# Designing a minibinder for an LprI-like domain

A methionine, flanked by a valine and a leucine, sits on a β-strand next to a group of tyrosine-bearing helices. This surface belongs to the target, a lysozyme inhibitor LprI-like N-terminal domain-containing protein from Gammaproteobacteria. All the structures and binding outcomes here are computed predictions, and none is a laboratory measurement.

Target sequence: MKKTLGILILTLLSVPAYSAIRNSEIRDLEKEIIKNEWSACLTPNNFYDQVYCASKVYGVVDKVLNDQYKNTVKLLSKEQSKRLKTVQIKWIRNRDDKCAKIIDGSVMLDISCSTKLTVESIYYLKQIGRNPNDFNLLLSEYERGE

Starting minibinder, 64 residues long: DFRDASLRLRIRLDGGDRVYLVVRPADDGRITIYLADKDPDNSLSIREAVRIIRRALADLYFEE

Folding the sequences together gives this model.
Amino acid sequence: MKKTLGILILTLLSVPAYSAIRNSEIRDLEKEIIKNEWSACLTPNNFYDQVYCASKVYGVVDKVLNDQYKNTVKLLSKEQSKRLKTVQIKWIRNRDDKCAKIIDGSVMLDISCSTKLTVESIYYLKQIGRNPNDFNLLLSEYERGE
Amino acid sequence: DFRDASLRLRIRLDGGDRVYLVVRPADDGRITIYLADKDPDNSLSIREAVRIIRRALADLYFEE
Repeated sequence: MKKTLGILILTLLSVPAYSAIRNSEIRDLEKEIIKNEWSACLTPNNFYDQVYCASKVYGVVDKVLNDQYKNTVKLLSKEQSKRLKTVQIKWIRNRDDKCAKIIDGSVMLDISCSTKLTVESIYYLKQIGRNPNDFNLLLSEYERGE
Repeated sequence: DFRDASLRLRIRLDGGDRVYLVVRPADDGRITIYLADKDPDNSLSIREAVRIIRRALADLYFEE
């Protein structure tokens, strides 16, 4: 009973702690990527400024994603790159499905949703590129993390 | 408070095609963007429409 209970306690405690650390690292990454936009976009004076800031932040993170994917692929074997491409295509589709909806014949896009998921993708691509010997584990975490 | 605000954006794509976006605030302070459908023959999938919107947002860096 103590051994079985000890295993369950460790498993439960480990999962919340790991998720909290990862989420903190993703938030820190977002702040670093958009550090030049952060303070100016906290207090928009009007709706145009709010749209401009949200769009600029998204454009910055989208460019960083594209650059990070290219850099990560350069650090992988040909076989690893093929597997990453499949996962990345699925991730892009899941982002679009999660952050966009068809409403009354038009497509509604949530920009904040798109920005946050894009930063999450950058995080996993950085980890994969930095740790090619852990590719299988990190790719599996990337697939599950969305 | 700018809940009633909306913006129309006219964005030129590669190849010269233009798209029209309507930008509105959401109830929770987020920003939503709609692809305005001027042509009933437009049968874009959600993925194609999102790609167009994201491309148009990237061009707001005032690159020409």

Each mutant is made from, and compared with, the parent sequence, meaning the best design up to that point.

## The end of the binder's second helix

The first mutant changes both Leu60 and Tyr61 to Phe. Neither old residue has contacts to speak of, because the starting design cannot be placed reliably on the target. The double mutant is predicted to bind more tightly and becomes the parent sequence. Phe61 lies against the target's helical residues Tyr48, Val51, Tyr52 and Ser55, while Phe60 only grazes Tyr48. A phenyl ring plausibly suits this largely aromatic, nonpolar patch, though this mutant alone cannot separate the two changes.

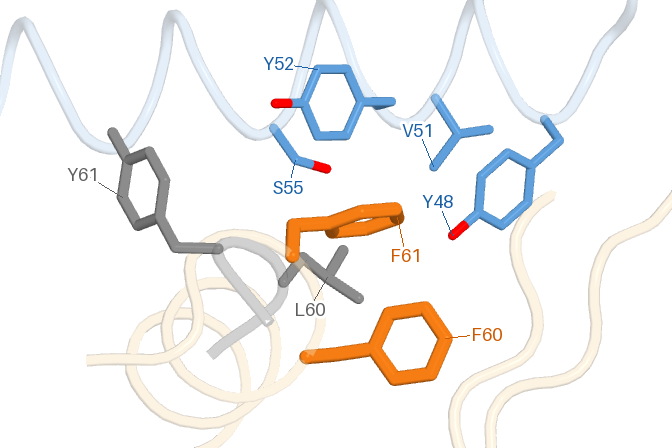
Leu60 to Phe and Tyr61 to Phe, with the old binder laid onto the new pose, old side chains in gray, new ones in orange, and target Tyr48, Val51, Tyr52 and Ser55 in blue. Throughout, dashed lines are the polar contacts of just the one model drawn; the discussion ignores those that don't recur across predictions.

Changing Phe61 to Tyr restores the hydroxyl to the ring on that patch and leaves Phe60 in place. This mutant is predicted to bind much more weakly, and it no longer has a dependable pose. Phe60 is therefore not enough by itself, and Phe61 stays. A likely explanation is that the hydroxyl would be crowded, or buried without a hydrogen-bond partner.

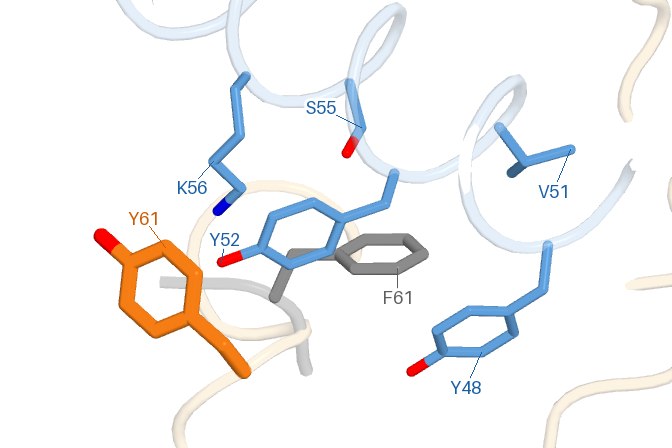
Phe61 to Tyr, shown with target Tyr48, Val51, Tyr52, Ser55 and Lys56.

## The binder's second and third strands

Arg24, on the binder's second strand, makes only light contact with target Phe47. With Arg24 changed to Tyr, the design is predicted to bind more weakly, so Arg is retained. The new ring also just brushes Phe47. Farther away, binder Phe62 gains contact with target Tyr52 and binder Leu57 leaves target Tyr58, which suggests that the second helix settles less favorably.

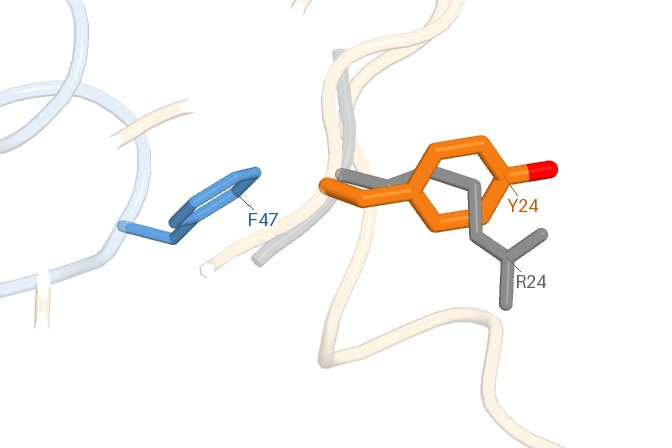
Arg24 to Tyr, near target Phe47.

The next change, Leu35 to Ala, is on the third strand, where the leucine's backbone hydrogen-bonds to the backbone of target Val107. The mutant is predicted to bind more weakly and is set aside. Its placement on the target becomes uncertain. Alanine can make the same backbone bond, so the leucine side chain may be supporting the binder's own fold in this particular sequence.

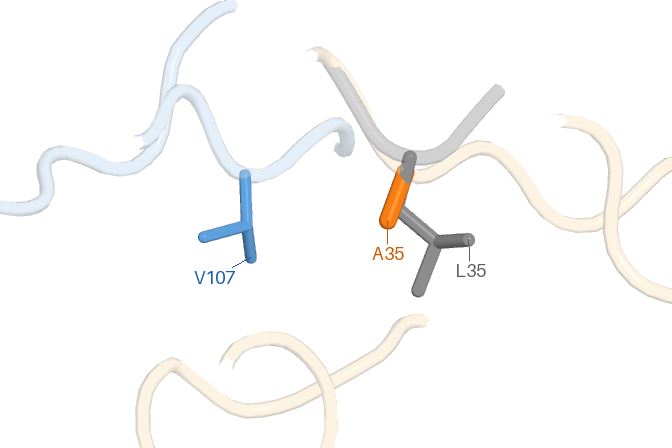
Leu35 to Ala, opposite target Val107.

Farther along that strand, Asp37 has no consistent partner on the target. Changing Asp37 to Pro gives a design that is predicted to bind more tightly, and Pro37 is carried forward. The proline itself only skims target Gly105. Elsewhere, binder Ile33, Ile53 and Phe61 gain contacts with target Leu109, Tyr58 and Lys56, respectively, while binder Leu7 and Val23 leave target Phe47 and binder Ile31 stops packing against target Ile111. Proline restricts the backbone and may help seat the strand, although removing the charge could also matter.

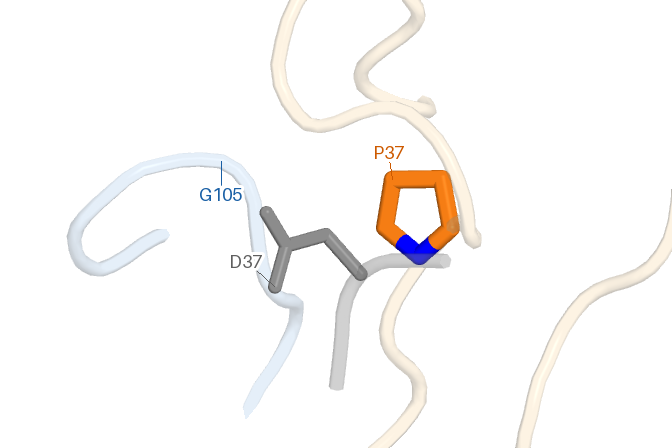
Asp37 to Pro, near target Gly105.

Binder Thr32 rests against Met108, the methionine on the target's strand. The mutant with Thr32 changed to Val is predicted to bind more tightly and becomes the parent sequence. Valine keeps the same partner and the same strand-friendly branched shape, but it has a methyl in place of the hydroxyl. That probably makes it a better match for methionine's nonpolar side chain.

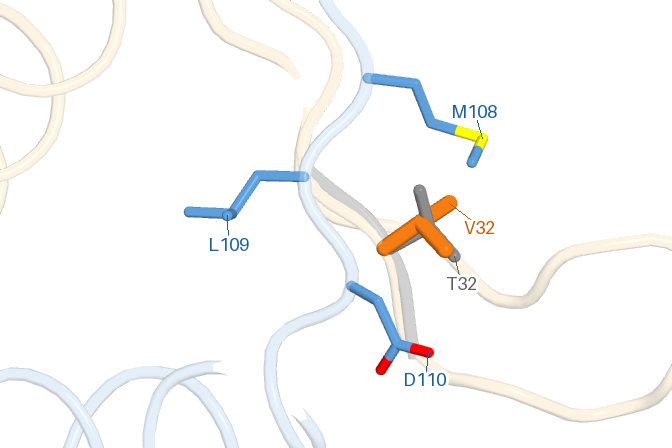
Thr32 to Val, shown with target Met108, Leu109 and Asp110.

## The edges of the interface

Near the start of the second helix, binder Arg47 lies against target Arg93, which puts two positive charges close together. Changing Arg47 to Leu leaves predicted binding about the same, and the parent sequence keeps Arg. Leucine finds no lasting contact with the target. Any relief from repulsion may be offset by lost packing, or by lost attraction to the target's nearby Asp96 and Asp97.

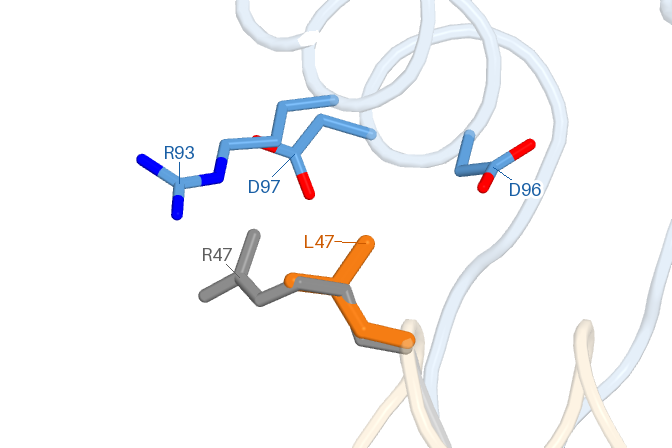
Arg47 to Leu, shown with target Arg93, Asp96 and Asp97.

In the binder's first helix, Phe2 has no regular contact with the target. When Phe2 is changed to His, the design is predicted to bind about as tightly as before, and the change is not kept. Histidine makes only glancing contact with target Phe47, so neither ring seems to contribute much.

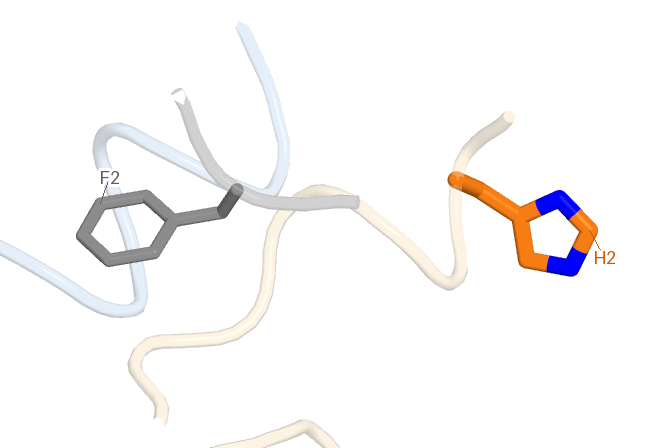
Phe2 to His, with the old binder laid onto the new pose and no target residue close enough to draw.

## The third strand and the loop that follows it

Binder Ala36 sits just within reach of target Ser106. With Ala36 changed to Asp, the mutant is predicted to bind more weakly, so Ala stays. The aspartate does form a hydrogen bond to Ser106, but that may not repay the cost of taking water away from a carboxylate. Aspartate is also generally a poor strand former.

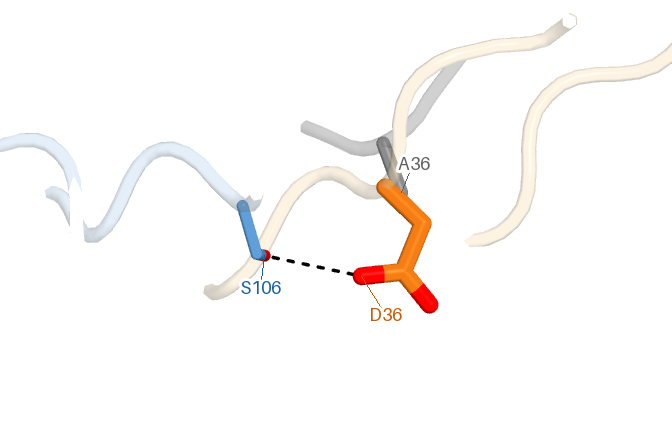
Ala36 to Asp, beside target Ser106.

In the following loop, binder Leu44 lightly touches target Ile102 and Val107. Shortening Leu44 to Val gives a mutant that is predicted to bind much more weakly and is dropped. Valine keeps only the faint Val107 contact, and the larger differences are distant. Binder Pro25 loses target Val51, and binder Ile31 loses both its contact with target Ala54 and its backbone hydrogen bond to target Ile111. Binder Phe2 now meets target Asn46 and Gln50, and binder Leu7 meets target Phe47. Branching next to the backbone may reshape the loop and tilt the whole binder.

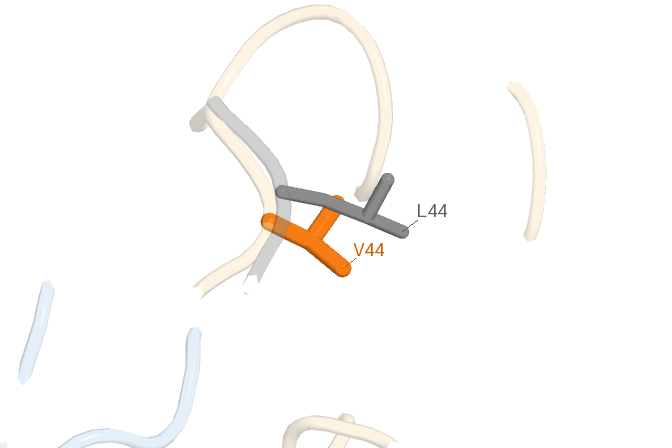
Leu44 to Val, with no target residue near enough to be drawn.

The change of Leu35 to Ala now comes up in a parent sequence containing Pro37 and Val32, with the leucine's backbone still bonded to target Val107. Here the mutant is predicted to bind more tightly, and Ala35 is carried forward. The backbone bond survives. Binder Ile11 gains target Val51 and Tyr52, and binder Val32 gains target Leu109, while binder Ile53 gives up target Tyr58.

The smaller side chain may let the binder's sheet settle against the target's helices. Since the same change was unfavorable earlier, that benefit appears to depend on Pro37, Val32 or both, perhaps because they steady the strand enough to do without leucine.

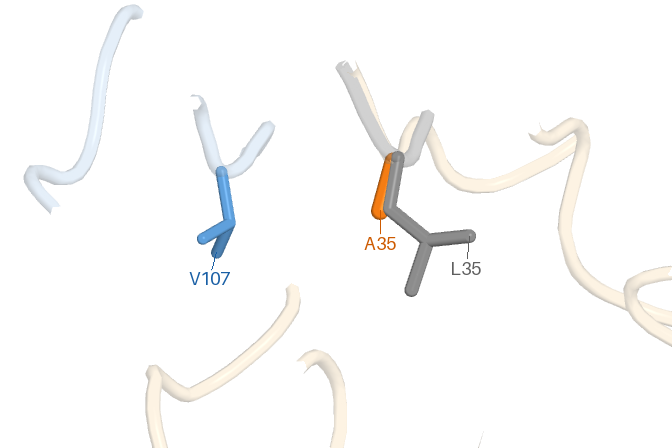
Leu35 to Ala in the binder carrying Val32 and Pro37, shown with target Val107.

Next door, binder Tyr34 both leans on target Ser106 and hydrogen-bonds to it. Changing Tyr34 to Phe makes no appreciable difference to predicted binding, and Tyr remains. Phenylalanine loses the hydrogen bond but lies against target Met108 as well as Ser106, so the polar and nonpolar contacts may be a roughly even trade.

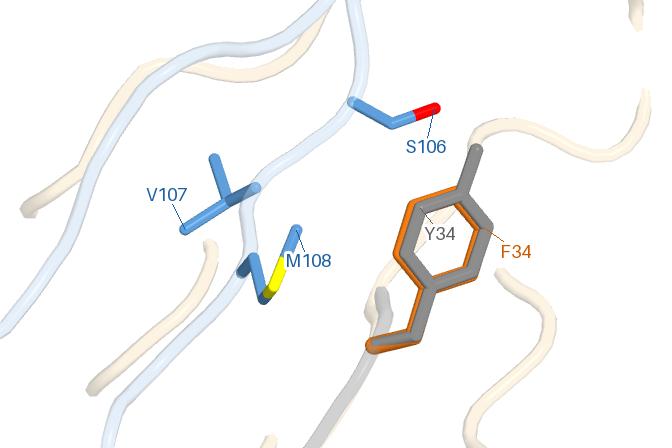
Tyr34 to Phe, shown with target Ser106, Val107 and Met108.

Another mutant changes Ala35, the backbone partner of target Val107, to Asn. It is predicted to bind much more weakly and is not kept. The Val107 bond persists, and a hydrogen bond involving the backbone even appears with target Ser106. However, binder Ile11 loses target Val51 and Tyr52, and binder Pro25 loses Val51. In their place, binder Leu7 meets target Phe47 and Val51, and binder Val23 meets Phe47. The larger, polar side chain seems to prevent the seating that alanine allows.

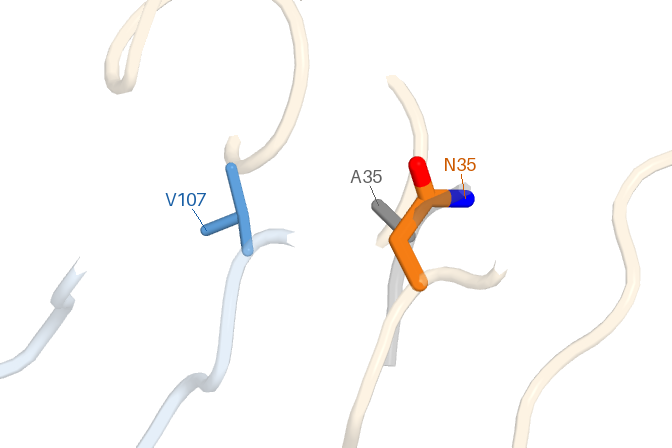
Ala35 to Asn, opposite target Val107.

Changing Ala35 to Phe puts a large nonpolar ring at the same position across from target Val107. This design is also predicted to bind far more weakly, and Ala stays. The backbone bond holds, but binder Ile11 and Pro25 lose the same contacts, while binder Phe2 reaches target Gln50 and binder Leu7 reaches target Phe47 and Val51. Similar shifts from a polar and a nonpolar residue point to size as the likely problem.

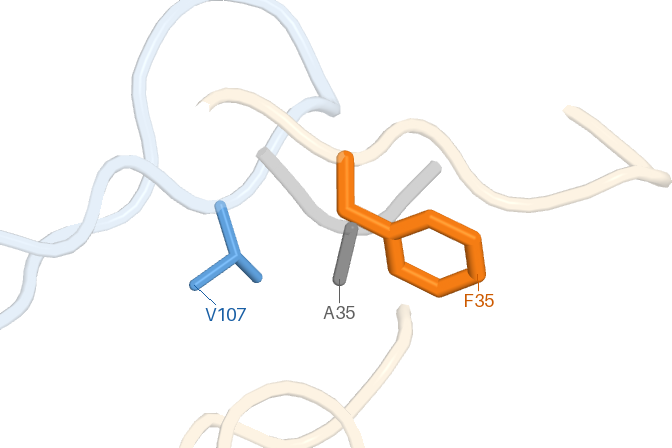
Ala35 to Phe, opposite target Val107.

At the beginning of the third strand, binder Arg30 forms a salt bridge with target Asp110 while sitting near the like charge of target Lys101. With Arg30 changed to Tyr, the binder is predicted to bind more weakly, so Arg is retained. Tyrosine rests on target Ser112, and the salt bridge is gone. Binder Ile11, Pro25 and Ile33 lose their packing against target Tyr52, Val51 and Leu109, respectively, though binder Phe2 picks up Tyr52 and binder Leu44 picks up target Val107. The attraction to Asp110 probably outweighs the repulsion from Lys101.

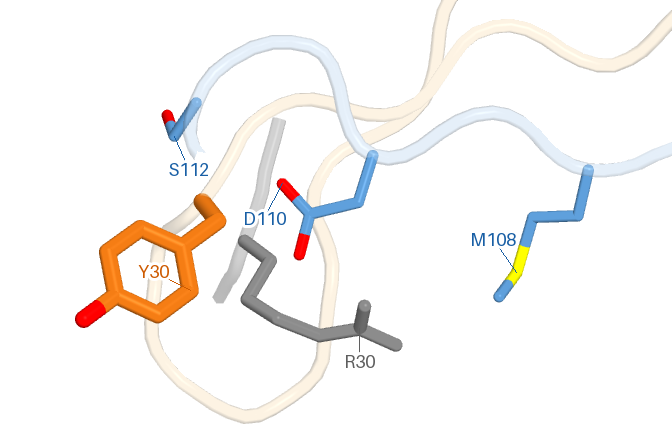
Arg30 to Tyr, shown with target Met108, Asp110 and Ser112.

## The binder's tail, loop and paired strand

Glu64, at the binder's C-terminus, makes no sustained contact with the target. Changing Glu64 to Asn leaves predicted binding essentially unchanged, and Glu stays. Asparagine finds no partner either, as would be expected for a tail that points into solvent.

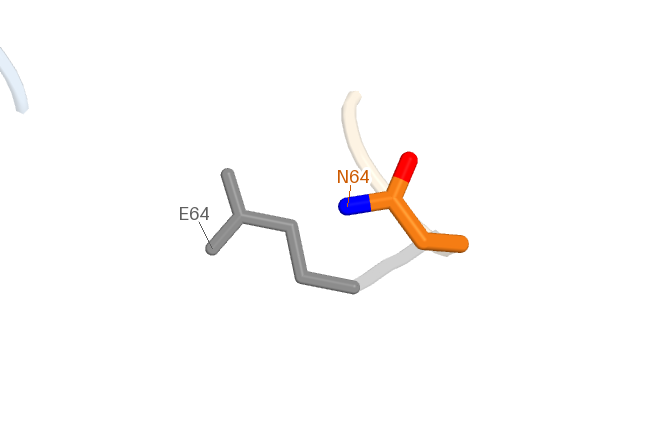
Glu64 to Asn, with the old binder laid onto the new pose and no target residue close enough to show.

A double mutant changes Leu44 to Tyr and Ser45 to Leu. In the current parent sequence, Leu44 shares a backbone hydrogen bond with target Gly105, and Ser45 grazes target Val107. The mutant is predicted to bind much more weakly, and neither change is kept. Tyr44 lacks the backbone bond and only brushes target Ile102, while Leu45 has no stable contact. Binder Ile11 and Pro25 again leave the helical patch as binder Leu7 and Val23 move onto it. The added bulk may distort the loop, but the effect cannot be assigned to either change alone.

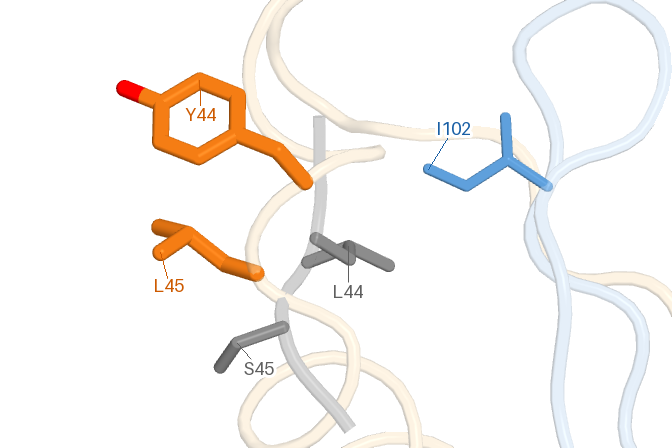
Leu44 to Tyr and Ser45 to Leu, with the old binder laid onto the new pose, near target Ile102.

Back on the third strand, Ala35, with its backbone bond to target Val107, is changed to Tyr. The design is predicted to bind more weakly, and the parent sequence stands. The bond remains, and the contacts shift as they do with Phe: binder Ile11 and Pro25 disengage while binder Phe2 and Leu7 come in. This fits a preference for a small residue, although the contacts do not explain why Tyr costs less than Phe or Asn.

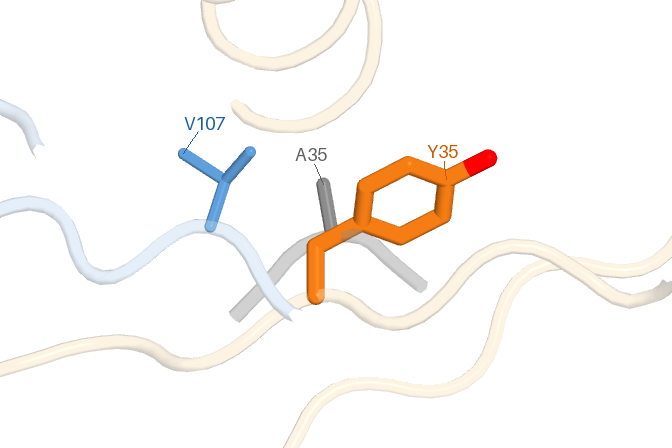
Ala35 to Tyr, opposite target Val107.

## The whole interface

The best design carries Thr32 to Val, Leu35 to Ala, Asp37 to Pro, Leu60 to Phe and Tyr61 to Phe. It is predicted to bind much more tightly than the starting design, and its interface is modelled with confidence.

Final sequence: DFRDASLRLRIRLDGGDRVYLVVRPADDGRIVIYAAPKDPDNSLSIREAVRIIRRALADFFFEE

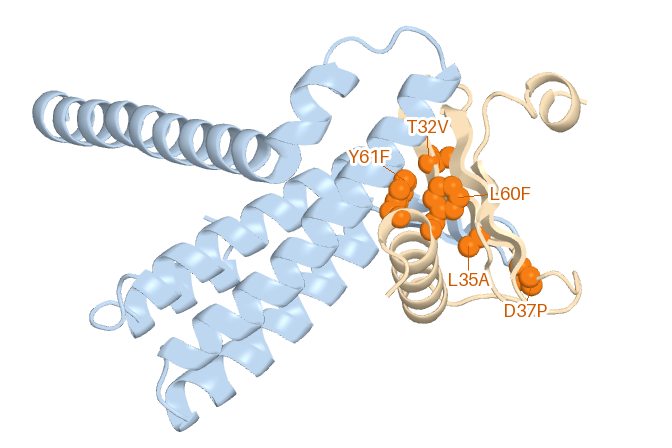
The whole final complex, with the target in pale blue, the binder in pale orange and the side chains that differ from the start as orange spheres.

The predictions favor a binder that pairs a strand with the target's own. Binder Ile31, Ile33 and Ala35 make backbone hydrogen bonds to target Ile111, Leu109 and Val107, and binder Leu44 adds one to target Gly105. Along this strand, the preferred side chains are a positive Arg30 for target Asp110, a nonpolar Val32 for target Met108, either Tyr or Phe at 34, and Pro at 37. A small Ala is favored at 35, but that advantage appears only in the sequence that already has Val32 and Pro37.

On the target's helices, the predictions favor nonpolar cover. Binder Ile11, Val23 and Pro25 gather around target Val51, and Phe61 presents a ring without a hydroxyl to target Tyr52, Ser55 and Lys56. The rest of the second helix extends the interface, with binder Leu57 on target Tyr58, binder Phe62 on target Gly59 and Val60, and binder Arg54 in a salt bridge with target Asp62, though no mutant tests those positions.

The changes to avoid, according to the predictions, are Tyr at binder positions 24, 30 or 61, Asn or an aromatic ring at 35, Asp at 36, Val at 44, and Tyr44 combined with Leu45. The changes tried at 2, 47 and 64 make little difference. An added hydrogen bond is no guarantee of tighter predicted binding here, so judge each change by whether the strand pairing and the packing around target Val51 also hold.